Target, a MarR family transcriptional regulator from Pseudomonadota: MRTPASPSQGSSPASAGAAPPGPRGCTNLQLRRLSRTVSRWYDDDVRSLGLKGSQYALLSHVVKLGPLQPGALARALGLDASTLTRNLRPLIAAGWLALNAGPDARSRLVVATPAGAALREQAQRRWRRSQERVNQALGPARVVALHALLDECAALLLAAETAADCELQATT

Starting binder, a nanobody (VHH): QVQLQESGGGLVQPGGSLRLSCAASGSISRAYAIGWYRQPPGKQREWVATIFDDGDIYYADSVKGRFAISRDNAKNTVYLQMNDLKPEDTAVYYCNARLGFGRSWGQGTQVTVSS

Here is the predicted structure of the unmutated complex.
Amino acid sequence: MRTPASPSQGSSPASAGAAPPGPRGCTNLQLRRLSRTVSRWYDDDVRSLGLKGSQYALLSHVVKLGPLQPGALARALGLDASTLTRNLRPLIAAGWLALNAGPDARSRLVVATPAGAALREQAQRRWRRSQERVNQALGPARVVALHALLDECAALLLAAETAADCELQATT
Amino acid sequence: QVQLQESGGGLVQPGGSLRLSCAASGSISRAYAIGWYRQPPGKQREWVATIFDDGDIYYADSVKGRFAISRDNAKNTVYLQMNDLKPEDTAVYYCNARLGFGRSWGQGTQVTVSS
């Protein structure tokens, strides 16, 4: 019974067979590179309408939620008042949004104009076509997996930031 | 409530200049913004430029660097200086006043850029 199976036998083979590769490279660089590559698949469609993605998001919120006061819109978007005002101005200037009189003489309502609603519909159709080209190039299964992973990473990083912010506020 | 009258249109050669005027009969201070639009032949009306009541100015990409909007409160007038005009700038140009209860439009002035 015994085996002079001594010290070197048990430790090396177990560690060599099981370990997945650790992280390599810079996550920020990889994300920026992919984002730039993916964005080229949408850029011509977006530029031809003259509407940036952040502007599309703001316009869509007003179409869906409006008419509403700027304060309510800022709260819905998680923006402060000065940021919302700056983001609204180009859309109002172009005539896609308007400021209407509110319930009292001093209040204003942000509303989408017919031109703004029509532009939002056009943007949706163009982005759907661009998304379909991306889906075909990557395959639908990869797109679903990619979106799920991105959502999970965003949630985890936001949670880590929130916990750090709470600790900071507690010490000051 | 605000009545608007455009003037200053005409025929011009490519590379030429024109200045359009939008004179208001009521105070333009009642509008939070004054805009210029144009309607090319056979096309829909399109936005050109806007000046807000606090002086902020915005332009459509197609006219940036060539057109300049300004206002003269003493004369109750908004201007559109158009430089380096191109055949594709040919259109009827309209100004509008943006009010809390709607918009007021002028009758339009024809600009023709002929080669």

The site on the target comprises helical residues R89, P90, I92, A93 and A94, loop residue G95, and strand residues A98 to A101 and R108. Numbering is sequential along each chain and follows no antibody scheme. All structures and binding effects described here are predicted by computation, and none has been measured. Each mutant carries one edit to the running best, which is initially the starting binder.

## Mutant 1: F52L

F52L is predicted to impair binding severely. Binder F52, in CDR2, rests against R89, I92 and A93 on the target helix, and the mutant cannot be placed reliably on the target. Leucine is also hydrophobic, but probably lacks the breadth of the ring to cover this patch.

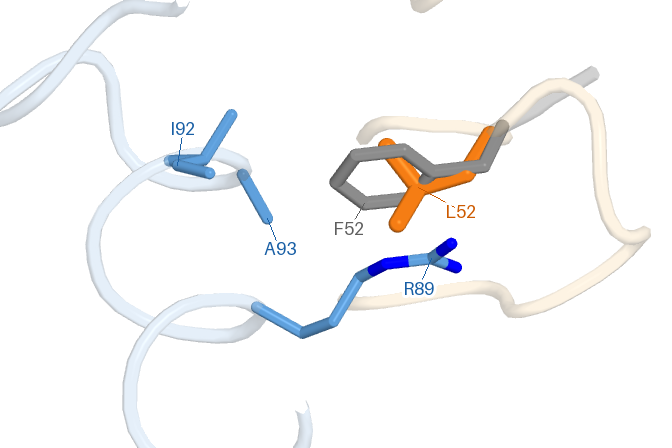
F52L is overlaid on the earlier design's pose, with the old side chain in gray, the new one in orange and target R89, I92 and A93 in blue. Only one of the repeated predictions is pictured each time, with dashes for its possible hydrogen bonds; a bond that most other predictions lack is treated as absent in the text.

## Mutant 2: Y32K

Y32K, in CDR1, is predicted to be very harmful. The tyrosine lies against target L99 and hydrogen-bonds to its backbone, whereas the lysine mutant has no dependable pose. A flexible, charged chain is likely a poor substitute for a rigid ring that both packs and positions a hydroxyl.

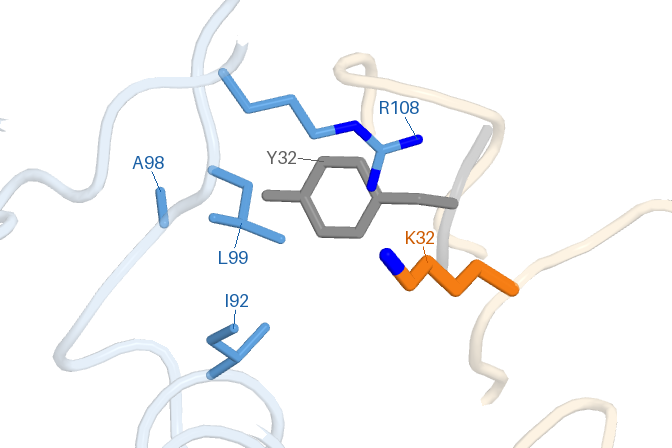
Y32K is shown with target I92, A98, L99 and R108.

## Mutant 3: T50F

A large loss of predicted binding follows T50F. This CDR2 threonine touches target A93 and forms a hydrogen bond to its backbone. With phenylalanine, the binder's position is uncertain. The ring cannot supply that bond and may also be too bulky so close to the helix.

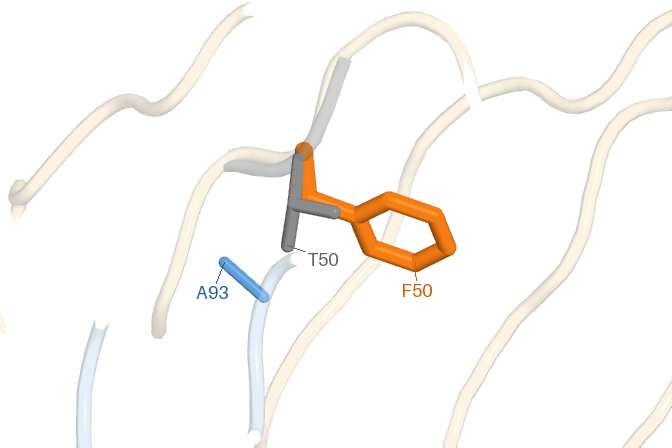
T50F is superimposed on the earlier design's pose beside target A93.

## Mutant 4: R98L

R98L is predicted to weaken binding sharply. Binder R98, in CDR3, hydrogen-bonds to the backbone of target I92 and A93, near the end of the helix, and the mutant yields no trustworthy complex. Helix ends expose backbone carbonyls, so a nonpolar side chain may be unwelcome here.

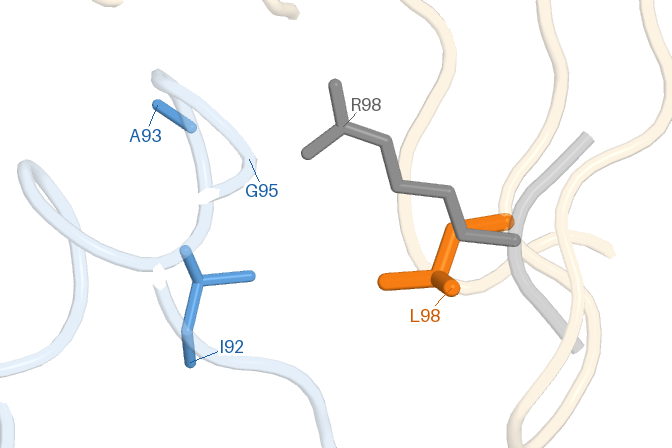
R98L appears with target I92, A93 and G95.

## Mutant 5: T50V

T50V is also predicted to be very harmful, and no clear pose emerges. Valine has nearly the shape of threonine, with a methyl in place of the hydroxyl. Bulk therefore cannot explain both results at binder position 50, and the lost hydrogen bond to target A93 is the likely common cause.

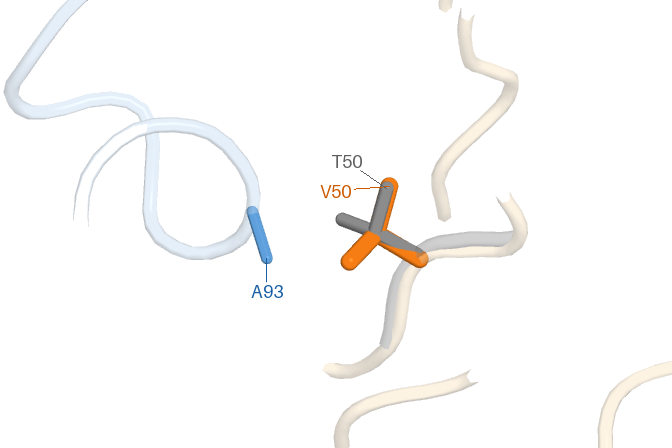
T50V is laid onto the earlier design's pose next to target A93.

## Mutant 6: Y32V

With Y32V, predicted binding falls steeply, and the arrangement of the complex is unresolved. Valine is uncharged, so the charge of lysine is unlikely to be the whole problem at this position. Its short side chain probably reproduces neither the packing nor the hydrogen bond of tyrosine at target L99.

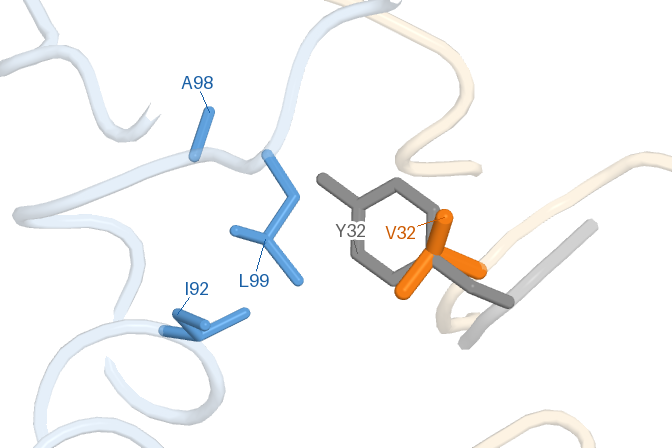
Y32V is drawn with target I92, A98 and L99.

## Mutant 7: Y32M

Y32M is predicted to impair binding greatly, again without a reliable pose. Methionine offers more reach than valine while remaining hydrophobic. The results at binder position 32 together suggest that target L99 calls for the ring, the hydroxyl or both, although these mutants do not separate the two.

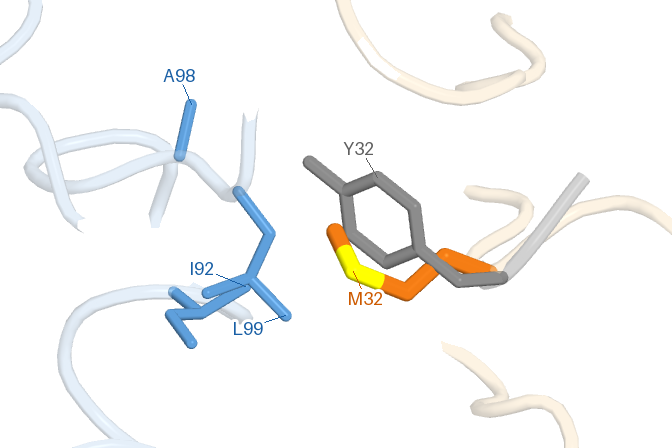
Y32M is overlaid on the earlier design's pose near target I92, A98 and L99.

## Mutant 8: Y58L

Y58L is predicted to be harmful, though less so than the preceding edits. Binder Y58, in CDR2, lies across target R89, P90 and A93, and the mutant's placement is uncertain. Aromatic faces pack well against proline and arginine, a role that leucine probably fills only in part.

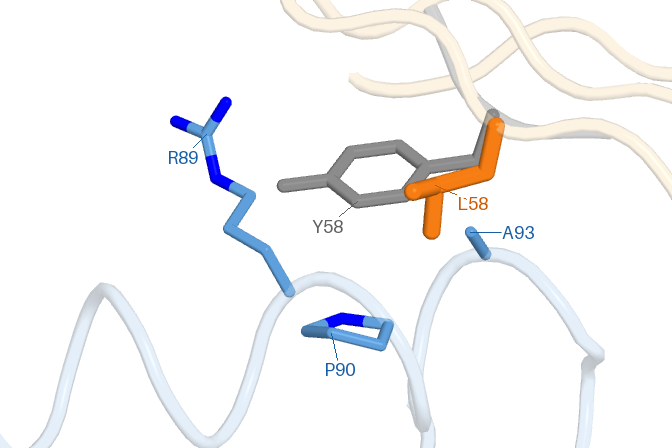
Y58L is superimposed on the earlier design's pose with target R89, P90 and A93.

## Mutant 9: D54S

D54S is predicted to reduce binding drastically. The CDR2 aspartate forms a salt bridge with target R89, and the serine mutant has no well-defined pose. Serine is polar but shorter and neutral, which points to the lost charge pairing as a probable cause.

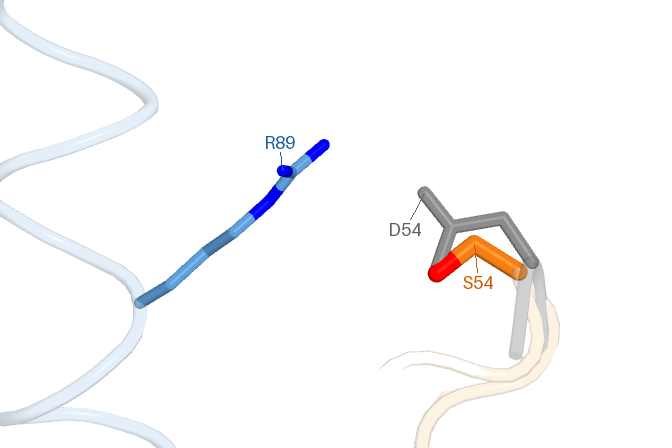
D54S is shown beside target R89.

## Mutant 10: Y58T

For Y58T the predicted damage is large, and the complex cannot be modelled with confidence. Threonine is smaller and more polar than leucine and would cover even less of target R89, P90 and A93. The trend suggests that binder position 58 needs a broad packing surface.

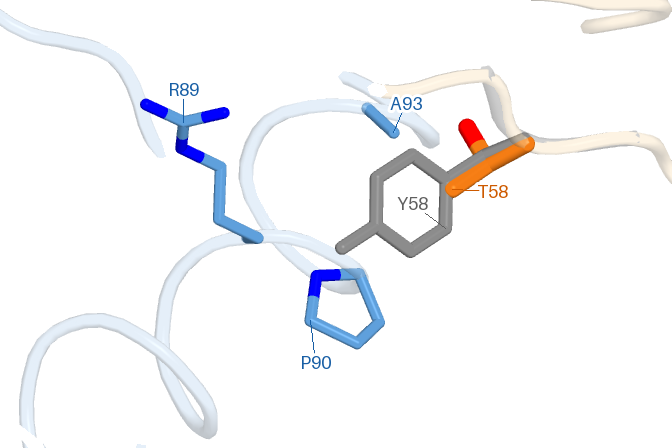
Y58T is laid onto the earlier design's pose beside target R89, P90 and A93.

## Mutant 11: G100E

G100E is predicted to improve binding. Binder G100, in CDR3, meets the target strand only through a main-chain hydrogen bond with A101. Glutamate keeps that bond, packs against target A101 and R108, and forms a salt bridge with R108. The gain could come from the packing, the charge or a less flexible loop. The mutant becomes the running best.

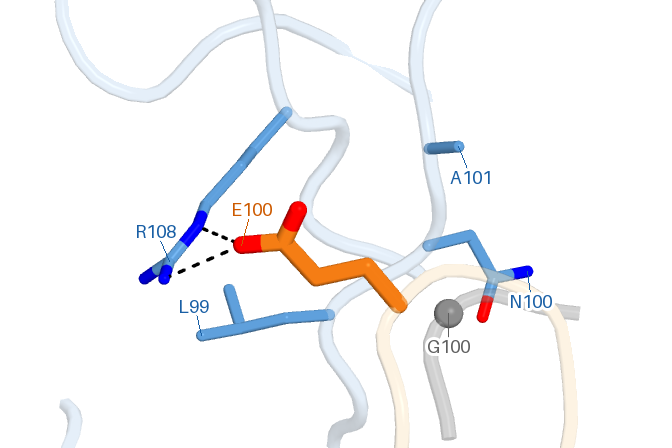
G100E appears with target L99, N100, A101 and R108.

## Mutant 12: F52L

Made on the G100E background, F52L is again predicted to be very harmful. No dependable pose survives replacement of the ring that covers target R89, I92 and A93. The added contacts on the strand apparently cannot compensate for this change at the helix.

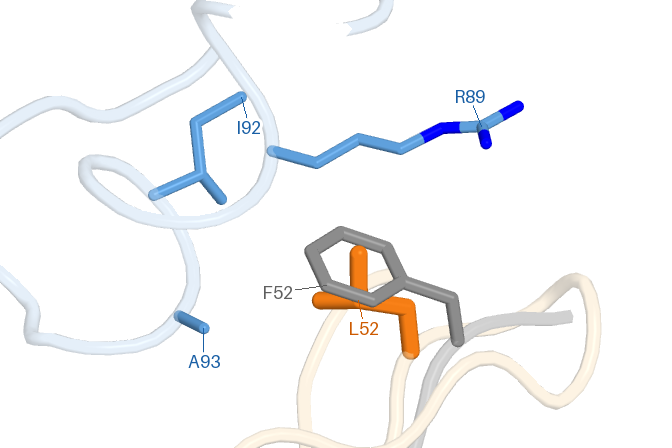
F52L is drawn with target R89, I92 and A93.

## Mutant 13: R98N

R98N is predicted to be helpful. The arginine's hydrogen bonds to the backbone of target I92 and A93 disappear, and asparagine makes no persistent contact with the target, so the contacts do not explain the gain. Given the result with leucine, a small polar residue may suit this spot better than a hydrophobic one, although R98L was tested without G100E. The running best is now R98N+G100E.

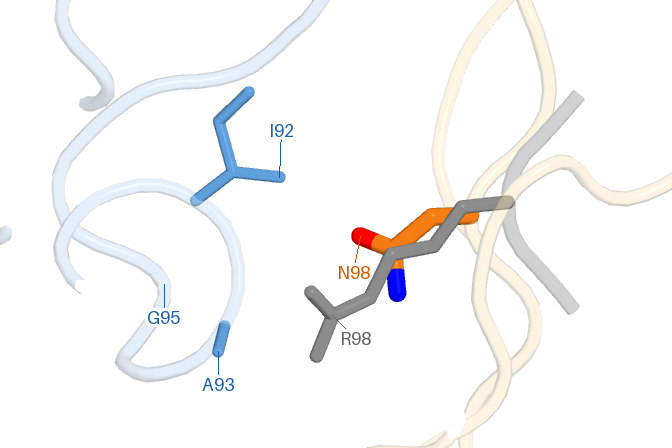
R98N is shown with target I92, A93 and G95.

## Mutant 14: Y32V

Y32V is predicted to impair binding heavily in this running best too, and the pose is once more uncertain. Even with both CDR3 edits present, the design seems to rely on the tyrosine's packing and hydrogen bond at target L99.

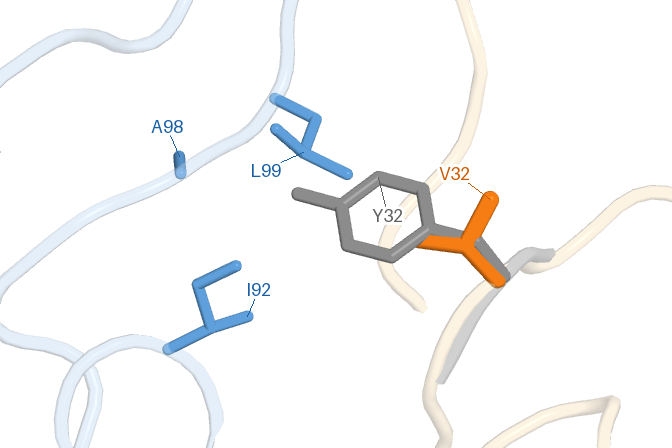
Y32V is overlaid on the earlier design's pose with target I92, A98 and L99.

## Mutant 15: D54N

D54N is predicted to be highly detrimental. The salt bridge with target R89 is lost, the binder adopts a different pose, and the asparagine has no lasting contact with the target. Because asparagine resembles aspartate in size and shape, this result and D54S suggest that the negative charge helps hold the binder in position.

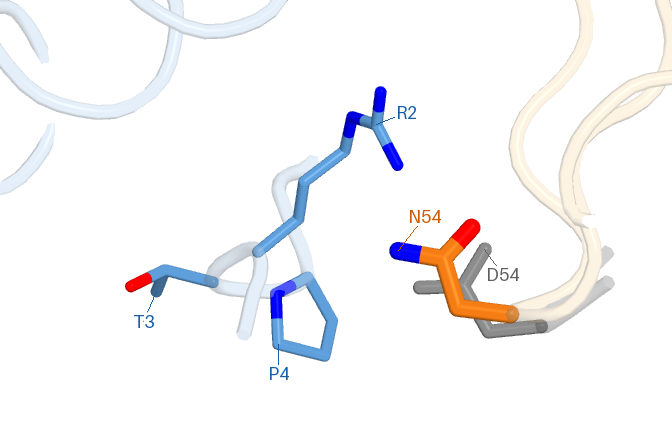
D54N is shown with the old binder laid onto the new pose, near target R2, T3 and P4.

## Mutant 16: E100V

E100V is predicted to improve binding further. Valine gives up the salt bridge with target R108 but retains the main-chain bond with A101 and the packing on A101 and R108, and it also touches target N100. The charge is thus dispensable, and packing is the more likely benefit shared by glutamate and valine. Valine's preference for an extended backbone may also suit pairing with a strand. This mutant becomes the running best.

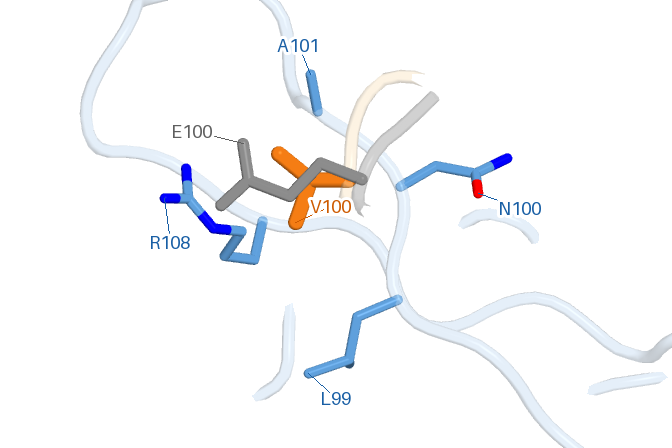
E100V is drawn with target L99, N100, A101 and R108.

## Mutant 17: D56N

D56N is predicted to impair binding. Binder D56, in CDR2, forms a salt bridge with target R89, whereas asparagine only grazes that residue. The loss is milder than with D54N, suggesting that both charges contribute and that D54 matters more. The edit is not retained.

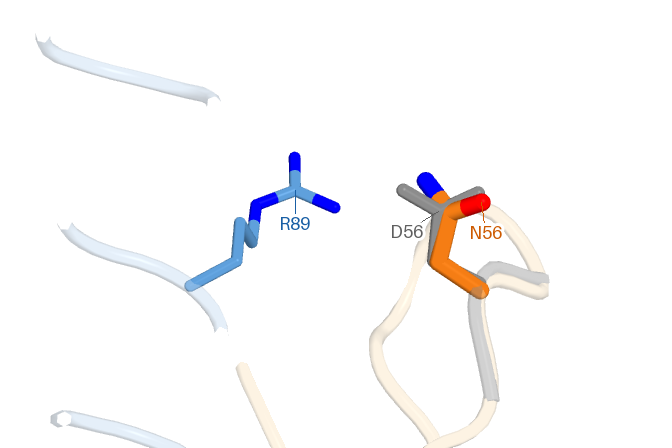
D56N appears beside target R89.

## Final design

The best design overall is mutant 16, which is R98N+G100V relative to the start: QVQLQESGGGLVQPGGSLRLSCAASGSISRAYAIGWYRQPPGKQREWVATIFDDGDIYYADSVKGRFAISRDNAKNTVYLQMNDLKPEDTAVYYCNANLVFGRSWGQGTQVTVSS

Its predicted binding is far better than that of the starting binder, and the modelled interface is of moderate confidence. The original CDR1 and CDR2 contacts persist. Framework residue W47 still packs against target A93 and A94 and hydrogen-bonds to the A93 backbone, and binder F101 lies against target A101. Neither W47 nor F101 is edited, so their importance is untested.

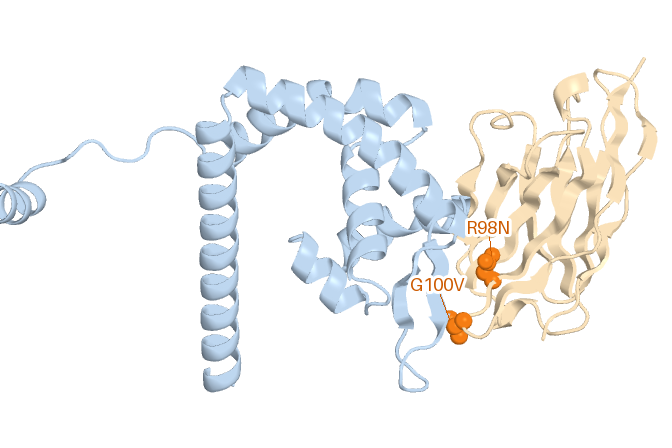
The whole final complex is shown with the target in pale blue, the binder in pale orange and the side chains changed by R98N+G100V as orange spheres.

## What the target wants

Along the target helix, the predictions favor aromatic rings at binder positions 52 and 58, a small hydroxyl-bearing residue at 50 for the backbone of target A93, and aspartates at 54 and 56 for target R89. Along the strand, they favor tyrosine at binder position 32 against target L99, and a compact hydrophobic residue such as valine at 100 that packs on target N100, A101 and R108 while preserving the main-chain bond. At binder position 98 they favor asparagine, which needs no direct contact.

The predictions argue against replacing the rings at binder positions 32, 52 and 58 with nonaromatic side chains, removing the hydroxyl at 50, neutralizing either aspartate, or placing leucine at 98.